# Antibody side chains at the helix of an actinomycete DNA-binding protein

A glutamine sits in the middle of this site, a neutral polar side chain on a helix rich in glutamates and leucines. The helix belongs to the target, a DNA-binding protein from Actinomycetes, or possibly one domain of it. The binder is an antibody Fv.

Target: MRTCVGCRKRELAAELIKMSARPDGDDGYVVVVDTAGNLPGRGAWLHPDQDCLATAIRRRAIARALRIAGSPDTTGVAEQLELLDGPSNRTGSNEHEHTVKSR

Starting Fv: VH: EVQLVESGAEVKKPGSSVKVSCKASGYTFTYYPIHWVRQAPGQGLEWMGGIATVLNTTYYAQKFQGRVTITADESTSTAYMELSSLRSEDTAVYYCARTDPTARNAFGVWGQGTTVTVSS VL: QSALTQPASVSGSLGQSVTISCTGTSSDIGGYDSVSWYQQHPGKAPNLMIYEDKRLSGVSNRFSGSKSGNTASLTISGLQAEDEADYYCSSLTDSKERVFGGGTKLTVL

Predicted starting complex, target first:
Amino acid sequence: MRTCVGCRKRELAAELIKMSARPDGDDGYVVVVDTAGNLPGRGAWLHPDQDCLATAIRRRAIARALRIAGSPDTTGVAEQLELLDGPSNRTGSNEHEHTVKSR
Amino acid sequence: EVQLVESGAEVKKPGSSVKVSCKASGYTFTYYPIHWVRQAPGQGLEWMGGIATVLNTTYYAQKFQGRVTITADESTSTAYMELSSLRSEDTAVYYCARTDPTARNAFGVWGQGTTVTVSS
Amino acid sequence: QSALTQPASVSGSLGQSVTISCTGTSSDIGGYDSVSWYQQHPGKAPNLMIYEDKRLSGVSNRFSGSKSGNTASLTISGLQAEDEADYYCSSLTDSKERVFGGGTKLTVL
């Protein structure tokens, strides 16, 4: 069981992505997804959606969970999640959507 | 050092399919998405779609919905793009590209391009 | 069809400056994400030059980017022969599609 750093709900680890910090310059960090779970240092766990990421960034929860200073670069994680939440690729039944798709 | 290397040129008949590979090296494959961009002769760049390599989840440009399939194989650090029901206007150079870690949604690394020619 | 509008061509003499514009709707540029600029020489893959107003590592300080409202601009000062290329702007739209401008051919006279 792990806690999502965005919404603070506890989930099975399989429902979350693990983020880890990697050095970037003198005192900077980049946040990456750690699929193998073997990067050194602390991890931060997140639902793979933009709402949880945005909440975690707003609350500065990622740096706190990773035990790193400053504001880490979350661009790579954000870009991965943007492909998951795109309107034209949204999961779910079309009978529940009001989206009109051009052909 | 970071490189994307694509498969070789293809000549195809109308109505067939093509599958282009893109092997990544010099970084951990699941850290960044892979995108596909094509360029017809004498024309501009056209985004086709991308794959979130961390979850193998795809997002396609509306124009290509139903004809394009993008996949990835983490064990070989390779992404694939398959375009079906080929027409002559699909003749183009097909690039894979990776985003830049310092520039959101900008493509900092490109494959060398794969020429796909569709002719009868 | 391109969601971002660029002039088809621009030209300038050695040592002069040129500016390439890139215009879209607010959903294409102004309300969501940053514009990037790519240089492409014949037979080569595009090369990322500018993200917002920042140059990528190794890019000459003769290149600069700016944005005002729904228009982004790439300015190239001190034109050199090797600047002759095609230039594309790109953005992420509100619908999460990546779009490119139609491209601008720069000729150095």

All structures and binding outcomes here are computed estimates, and none has been measured. H: and L: mark the antibody's heavy and light chains, each numbered sequentially, and unprefixed residues are the target's. Each variant is made from, and compared with, the best design so far, called the parent.

## CDR-H2 and its neighbours

The first variant makes the swap H:Leu55→Phe in CDR-H2. The starting Fv has no reliable placement on the target, so the leucine's contacts are unknown. The modelled interaction gets much stronger, and this variant becomes the parent. The phenylalanine lies against Ile17 and Val33 on the strands and Gln80, Leu81 and Leu84 on the helix. Its broad ring probably fills this largely hydrophobic patch better than leucine can.

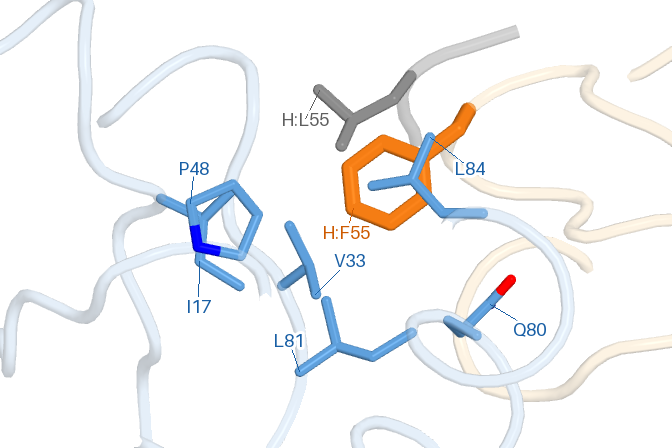
H:Leu55→Phe, with the old side chain gray, the new one orange, and target residues including Ile17, Val33, Gln80, Leu81 and Leu84 blue. Dashes in these pictures mark polar contacts in a single prediction; the discussion ignores those that don't recur across predictions.

Next come H:Tyr31→Gly, H:Pro33→Asp and H:Phe55→Leu. Besides the phenylalanine's patch, these affect the tyrosine's contacts with Arg22 and Val32 and the proline's with Glu79, Gln80 and Leu83. By the model, this variant is far less likely to bind. No dependable pose remains. Losing two rings and placing an acid near Glu79 could each contribute.

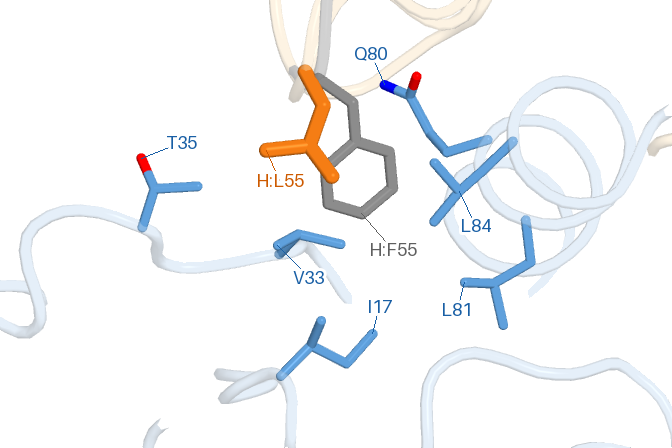
H:Phe55→Leu laid onto the parent's pose, near Ile17, Val33, Leu81 and Leu84.

H:Ala52→Met is paired with L:Arg98→Val. The alanine rests on Gln80 and Leu83, while the arginine grazes Glu82 and Leu83. The modelled interaction gets much weaker, and the Fv cannot be placed with confidence. Methionine may crowd the helix, or the missing positive charge may matter beside its acids.

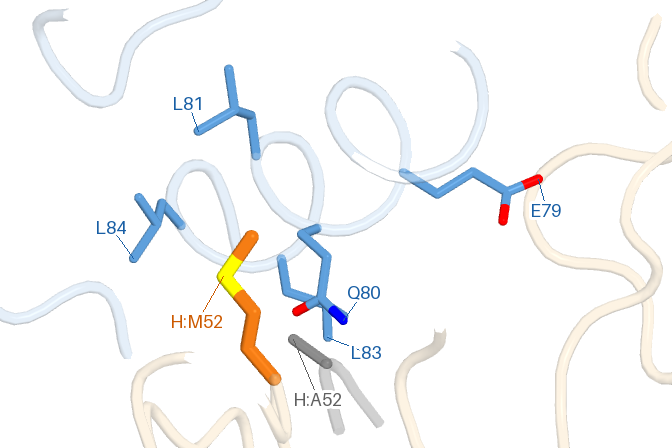
H:Ala52→Met beside the helix from Glu79 to Leu84.

## Around the helix face

In H:Ala106→Lys with L:Leu92→Phe, the alanine has no regular partner and the leucine touches Glu82. The modelled interaction is about as strong as before, so the parent stays. The lysine finds no partner either, and the phenylalanine still meets Glu82. In a shifted pose, H:Tyr59 reaches Ser88 and H:Arg104 reaches Thr75, while L:Lys96 stops packing against Glu82, perhaps an even trade.

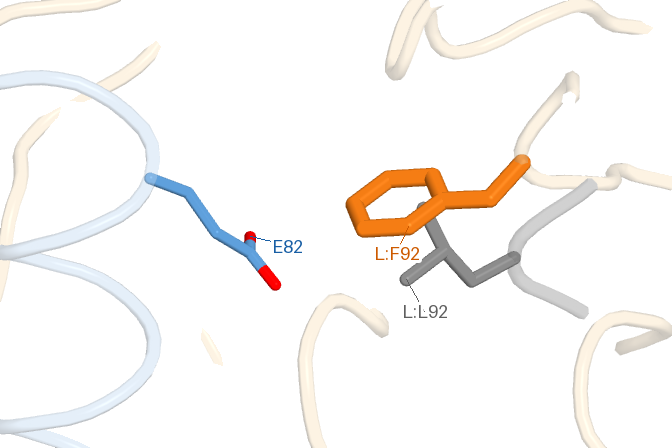
L:Leu92→Phe next to Glu82.

The single swap H:His35→Ala shortens a CDR-H1 side chain that leans on Leu83. Binding becomes far less likely, by the model. Alanine falls short of the target and the pose moves, separating H:Thr57 from Leu84 and breaking the salt bridge from L:Lys96 to Glu82. The histidine seems to help seat the helix for other loops too.

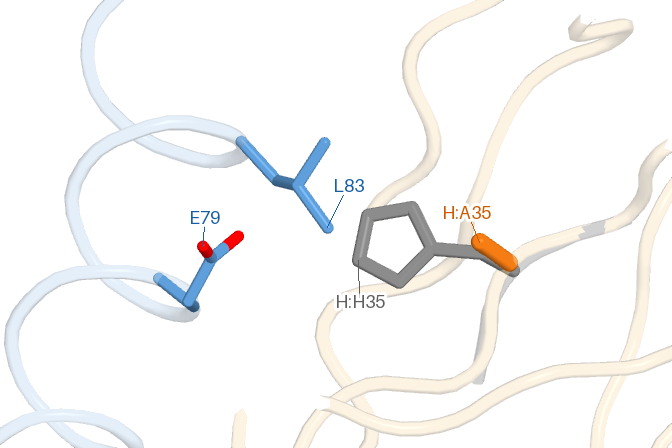
H:His35→Ala with Glu79 and Leu83.

H:Thr58→Ala and H:Asp100→Pro replace residues that only brush Leu83 and Thr75, respectively. The modelled interaction gets stronger, and both swaps pass into the parent. The alanine has no lasting contact and the proline still skims Thr75, but the pose adjusts and H:Thr102 gains a backbone hydrogen bond to Asp73. Proline may stiffen CDR-H3 while removing a negative charge near an acidic surface, though neither swap is tested alone.

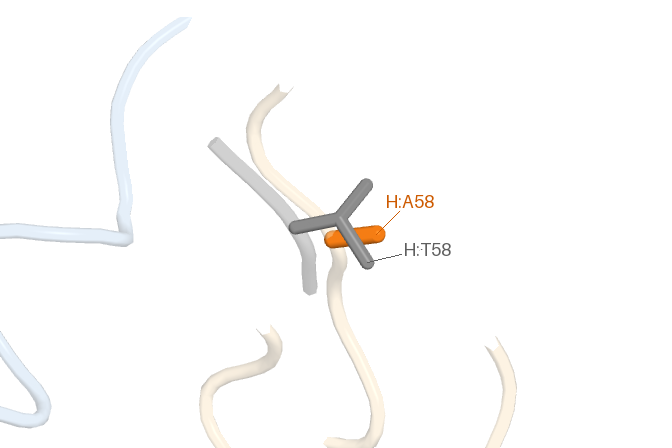
H:Thr58→Ala, with no target residue close enough to draw.

H:Val54→Tyr enlarges a CDR-H2 residue lying against Val33 and Gln80. The result is a much weaker modelled interaction. Tyrosine keeps both partners and adds Thr35, so the contacts do not explain the drop. The compact, branched valine may suit the loop's shape better.

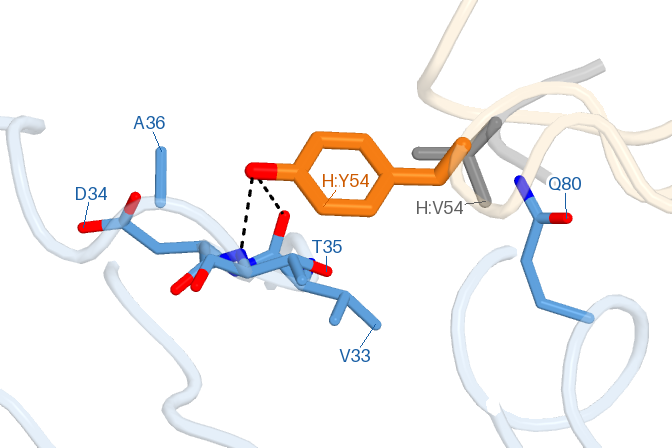
H:Val54→Tyr near Val33, Thr35 and Gln80.

Another variant combines H:Thr57→Tyr and L:Lys96→His. The threonine touches Leu84, and in this parent the lysine forms a salt bridge with Asp85. The model finds it about equally likely to bind, and the parent is kept. Tyrosine covers Leu83 and Leu84, while histidine hydrogen-bonds to Glu82 and meets Gly86 and Pro87. These gains may offset the lost salt bridge.

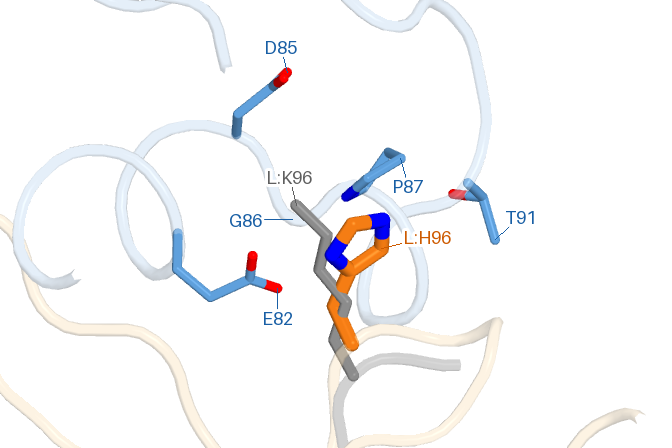
L:Lys96→His among Glu82, Asp85, Gly86 and Pro87.

## CDR-H3 and the acidic residues

H:His35→Pro comes with H:Arg104→Ser. The histidine contacts Leu83, and the arginine lies over Ala78 and pairs its charge with Glu82. The modelled interaction weakens sharply. Proline makes no steady contact, and serine only grazes Thr75 and Glu79. A backbone hydrogen bond forms between H:Pro101 and Thr75 as the one between H:Thr102 and Asp73 goes. Removing the histidine is already costly alone, so the serine's share is uncertain.

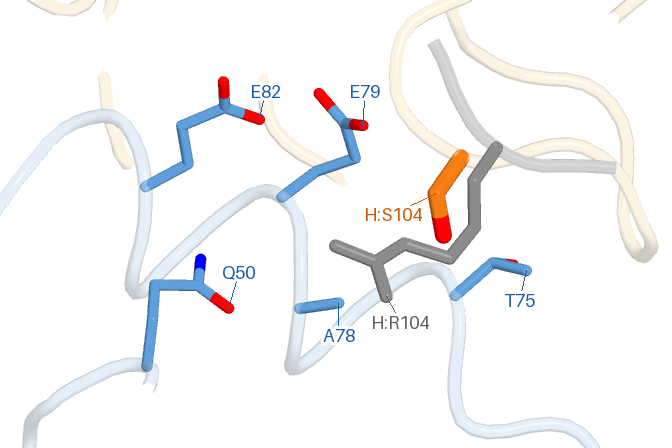
H:Arg104→Ser with Thr75, Ala78, Glu79 and Glu82.

H:Arg104→Val changes the same arginine, now alongside H:Pro33→Ile, where the proline nestles against Glu79, Gln80 and Leu83. This variant is much less likely to bind, by the model, and has no trustworthy pose. Valine cannot form the salt bridge, and isoleucine may fit the proline's space poorly. Either could be responsible.

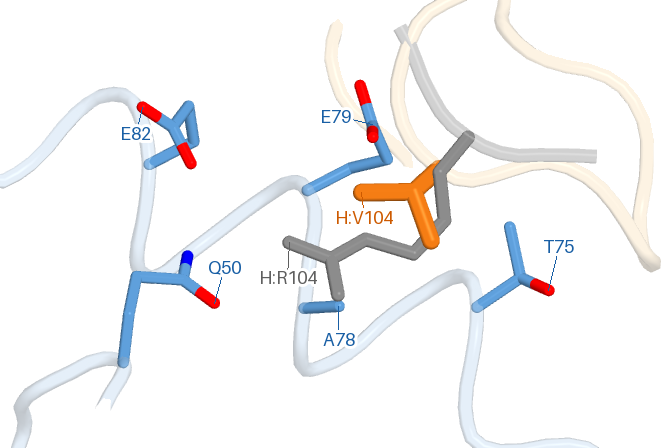
H:Arg104→Val laid onto the parent's pose, near Ala78, Glu79 and Glu82.

Three swaps arrive together: H:Thr99→Asn, H:Thr102→Asn and L:Leu92→Tyr. In the parent, H:Thr99 touches Glu79, H:Thr102 has backbone hydrogen bonds to Asp73 and Thr75, and L:Leu92 touches Glu82. The model rates the variant more likely to bind, making it the new parent. All three positions keep their partners, and the gains appear nearby. H:His35 hydrogen-bonds to Glu79, while Glu82 gains a hydrogen bond from H:Asn105 and a salt bridge from L:Arg98. As a group, the swaps may settle the loops around the two glutamates.

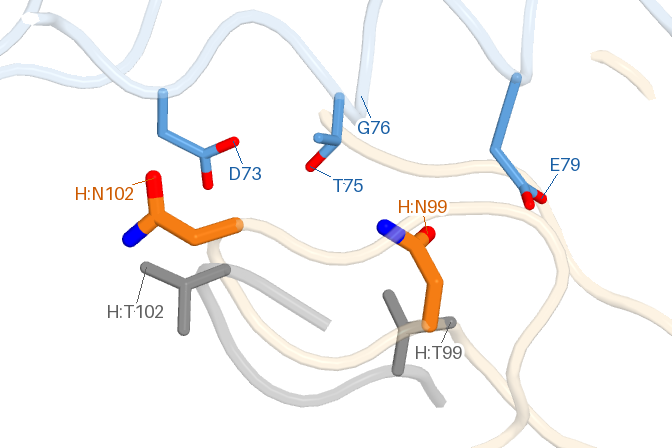
H:Thr102→Asn and H:Thr99→Asn with Asp73, Thr75, Gly76 and Glu79.

## The helix leucines and neighbouring strands

H:Gly50→Thr adds a side chain where glycine scarcely reaches Leu83, and L:Asp94→Tyr replaces an acid salt-bridged to Lys101. The modelled interaction gets weaker. Threonine and H:Ala52 now press on Leu83 in place of H:Pro33 and H:His35, and the histidine loses its bond to Glu79. The tyrosine finds no stable partner. Crowding at Leu83 and the lost charge pair are both plausible causes.

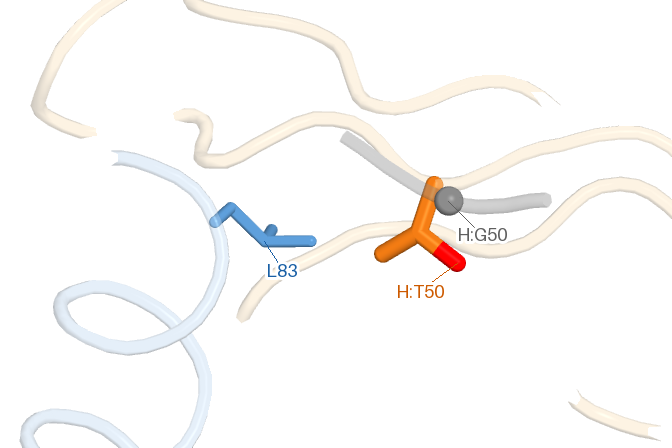
H:Gly50→Thr beside Leu83.

H:Phe55→Leu is next paired with L:Tyr92→Met. The phenylalanine spans the patch between strands and helix, and the tyrosine rests on Glu82. By the model, binding is less likely. Leucine reaches only Thr35 and Leu84, while methionine stays on Glu82. H:Ala52 picks up Leu84, but the hydrogen bonds from H:Val54 to Gln80 and from H:Asn105 to Glu82 disappear. An underfilled patch is the likely reason, in line with the first variant, though methionine may contribute.

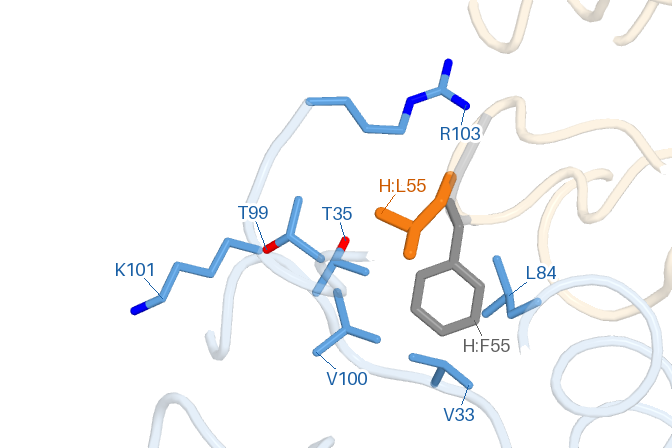
H:Phe55→Leu with target residues including Val33, Thr35 and Leu84.

The following variant carries H:Thr30→Ala, H:Tyr31→Arg and H:Tyr59→Leu. The threonine has a backbone hydrogen bond to Gln80, H:Tyr31 covers Arg22 and Val32, and H:Tyr59 lies along Leu83, Asp85, Gly86 and Pro87. The modelled interaction becomes far weaker. The Fv adopts a different pose, although alanine preserves the backbone bond. Arginine turns to Val30, Thr75 and Gly76 and forms a salt bridge with Asp73, while leucine retains only Leu83. The new polar contacts apparently cannot replace the packing of two rings.

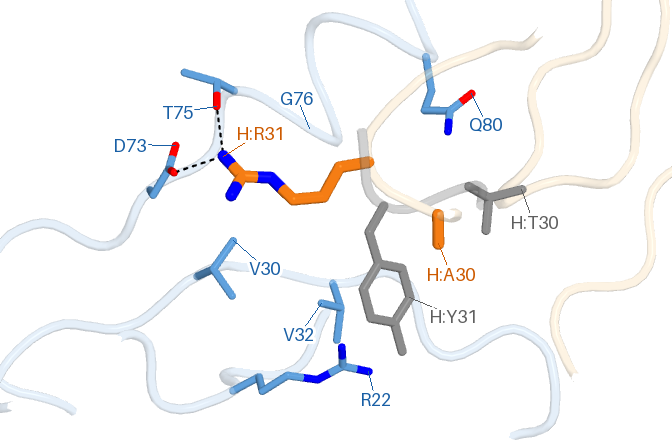
H:Tyr31→Arg and H:Thr30→Ala near Arg22, Val32, Asp73 and Gln80.

## The end of the helix and the tail

H:Asn105→Tyr is combined with L:Ser95→His. The asparagine hydrogen-bonds to Glu82 and has a backbone bond to Glu79, whereas the serine has no regular contact. The modelled interaction is essentially unchanged, and the parent stands. The backbone bond survives, and histidine stays off the target. Glu82 loses its bonds to the asparagine and L:Arg98 but gains one from L:Tyr92, and H:Asn99 reaches Thr75, which may compensate.

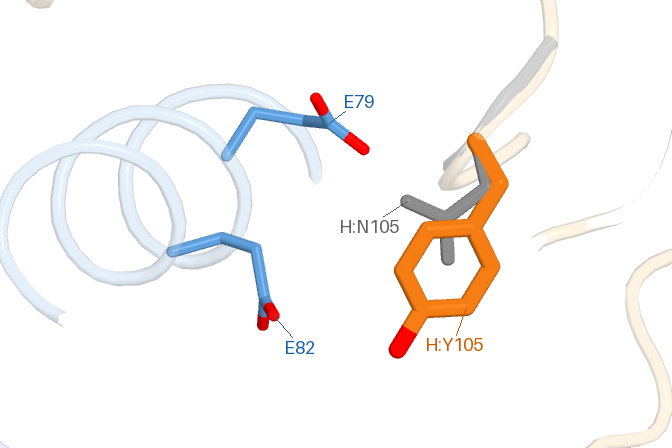
H:Asn105→Tyr with Glu79 and Glu82.

H:Tyr59→Phe removes the hydroxyl from the ring at the helix end, while H:Ala106→Leu enlarges a residue just touching Glu79. This pair weakens the modelled interaction. Phenylalanine trades Asp85 for Ser88, which also gains a backbone bond with H:Tyr60, and leucine makes no lasting contact. Glu82 changes partners much as it does at no cost in the preceding variant, so the contacts offer no clear explanation.

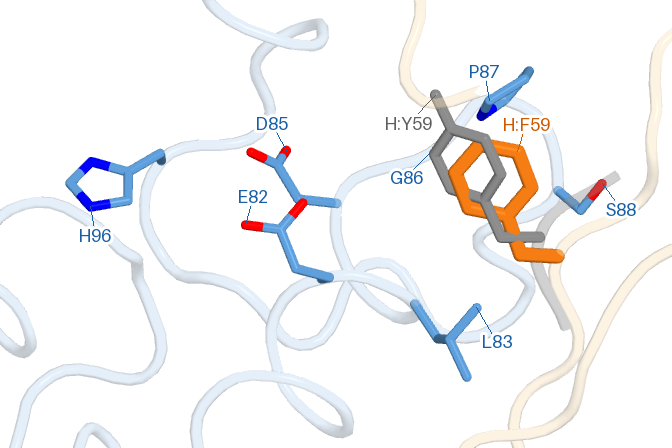
H:Tyr59→Phe along Leu83, Asp85, Gly86, Pro87 and Ser88.

L:Tyr32→Phe alters a CDR-L1 ring resting on Lys101. The variant is about as likely to bind, by the model, and is not carried forward. Phenylalanine makes no steady contact, suggesting that this packing on the tail adds little.

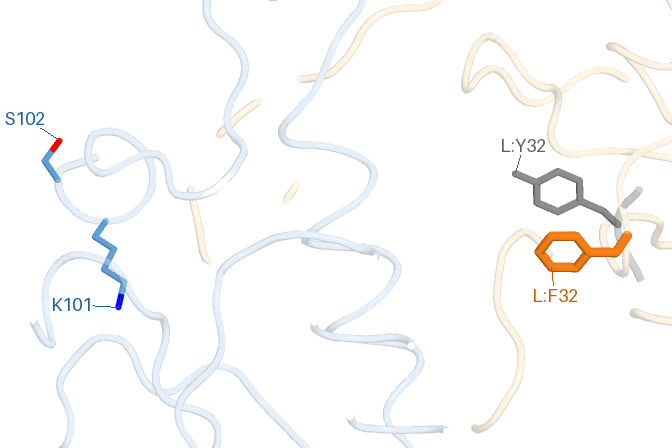
L:Tyr32→Phe near Lys101 and Ser102.

## The whole interface

The best design is the standing parent, whose modelled interaction is far stronger than the starting Fv's. It carries H:Leu55→Phe, H:Thr58→Ala, H:Thr99→Asn, H:Asp100→Pro, H:Thr102→Asn and L:Leu92→Tyr.

Final Fv: VH: EVQLVESGAEVKKPGSSVKVSCKASGYTFTYYPIHWVRQAPGQGLEWMGGIATVFNTAYYAQKFQGRVTITADESTSTAYMELSSLRSEDTAVYYCARNPPNARNAFGVWGQGTTVTVSS VL: QSALTQPASVSGSLGQSVTISCTGTSSDIGGYDSVSWYQQHPGKAPNLMIYEDKRLSGVSNRFSGSKSGNTASLTISGLQAEDEADYYCSSYTDSKERVFGGGTKLTVL

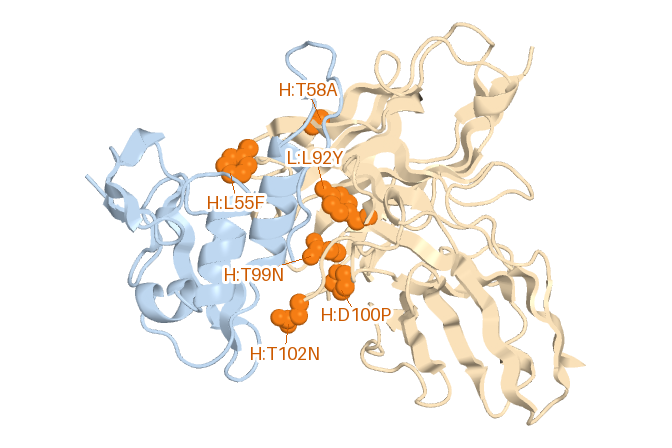
The final complex, with the target pale blue, the binder pale orange and side chains that differ from the start as orange spheres.

The predictions favor a binder that covers the helix's hydrophobic side and offers polar partners to its acids. The clearest preferences, from single swaps, are for aromatic H:Phe55 between helix and strands, compact H:Val54 beside it, and H:His35 against Leu83. Around them, H:Thr30, H:Thr53 and H:Val54 hold the central Gln80 through backbone hydrogen bonds.

Combined swaps point less firmly to small residues at H:Pro33, H:Gly50 and H:Ala52, and to rings at H:Tyr31 and H:Tyr59. They also favor positive charges at H:Arg104 and L:Arg98 facing Glu79 and Glu82, and a CDR-H3 shaped to make backbone bonds with Asp73 and Thr75. H:Thr57, H:Asn105, L:Tyr32, L:Ser95 and L:Lys96 appear more tolerant. By the model, the things to avoid are extra bulk where small residues meet the helix, smaller replacements for the heavy chain's contacting rings, and less positive charge beside the glutamates.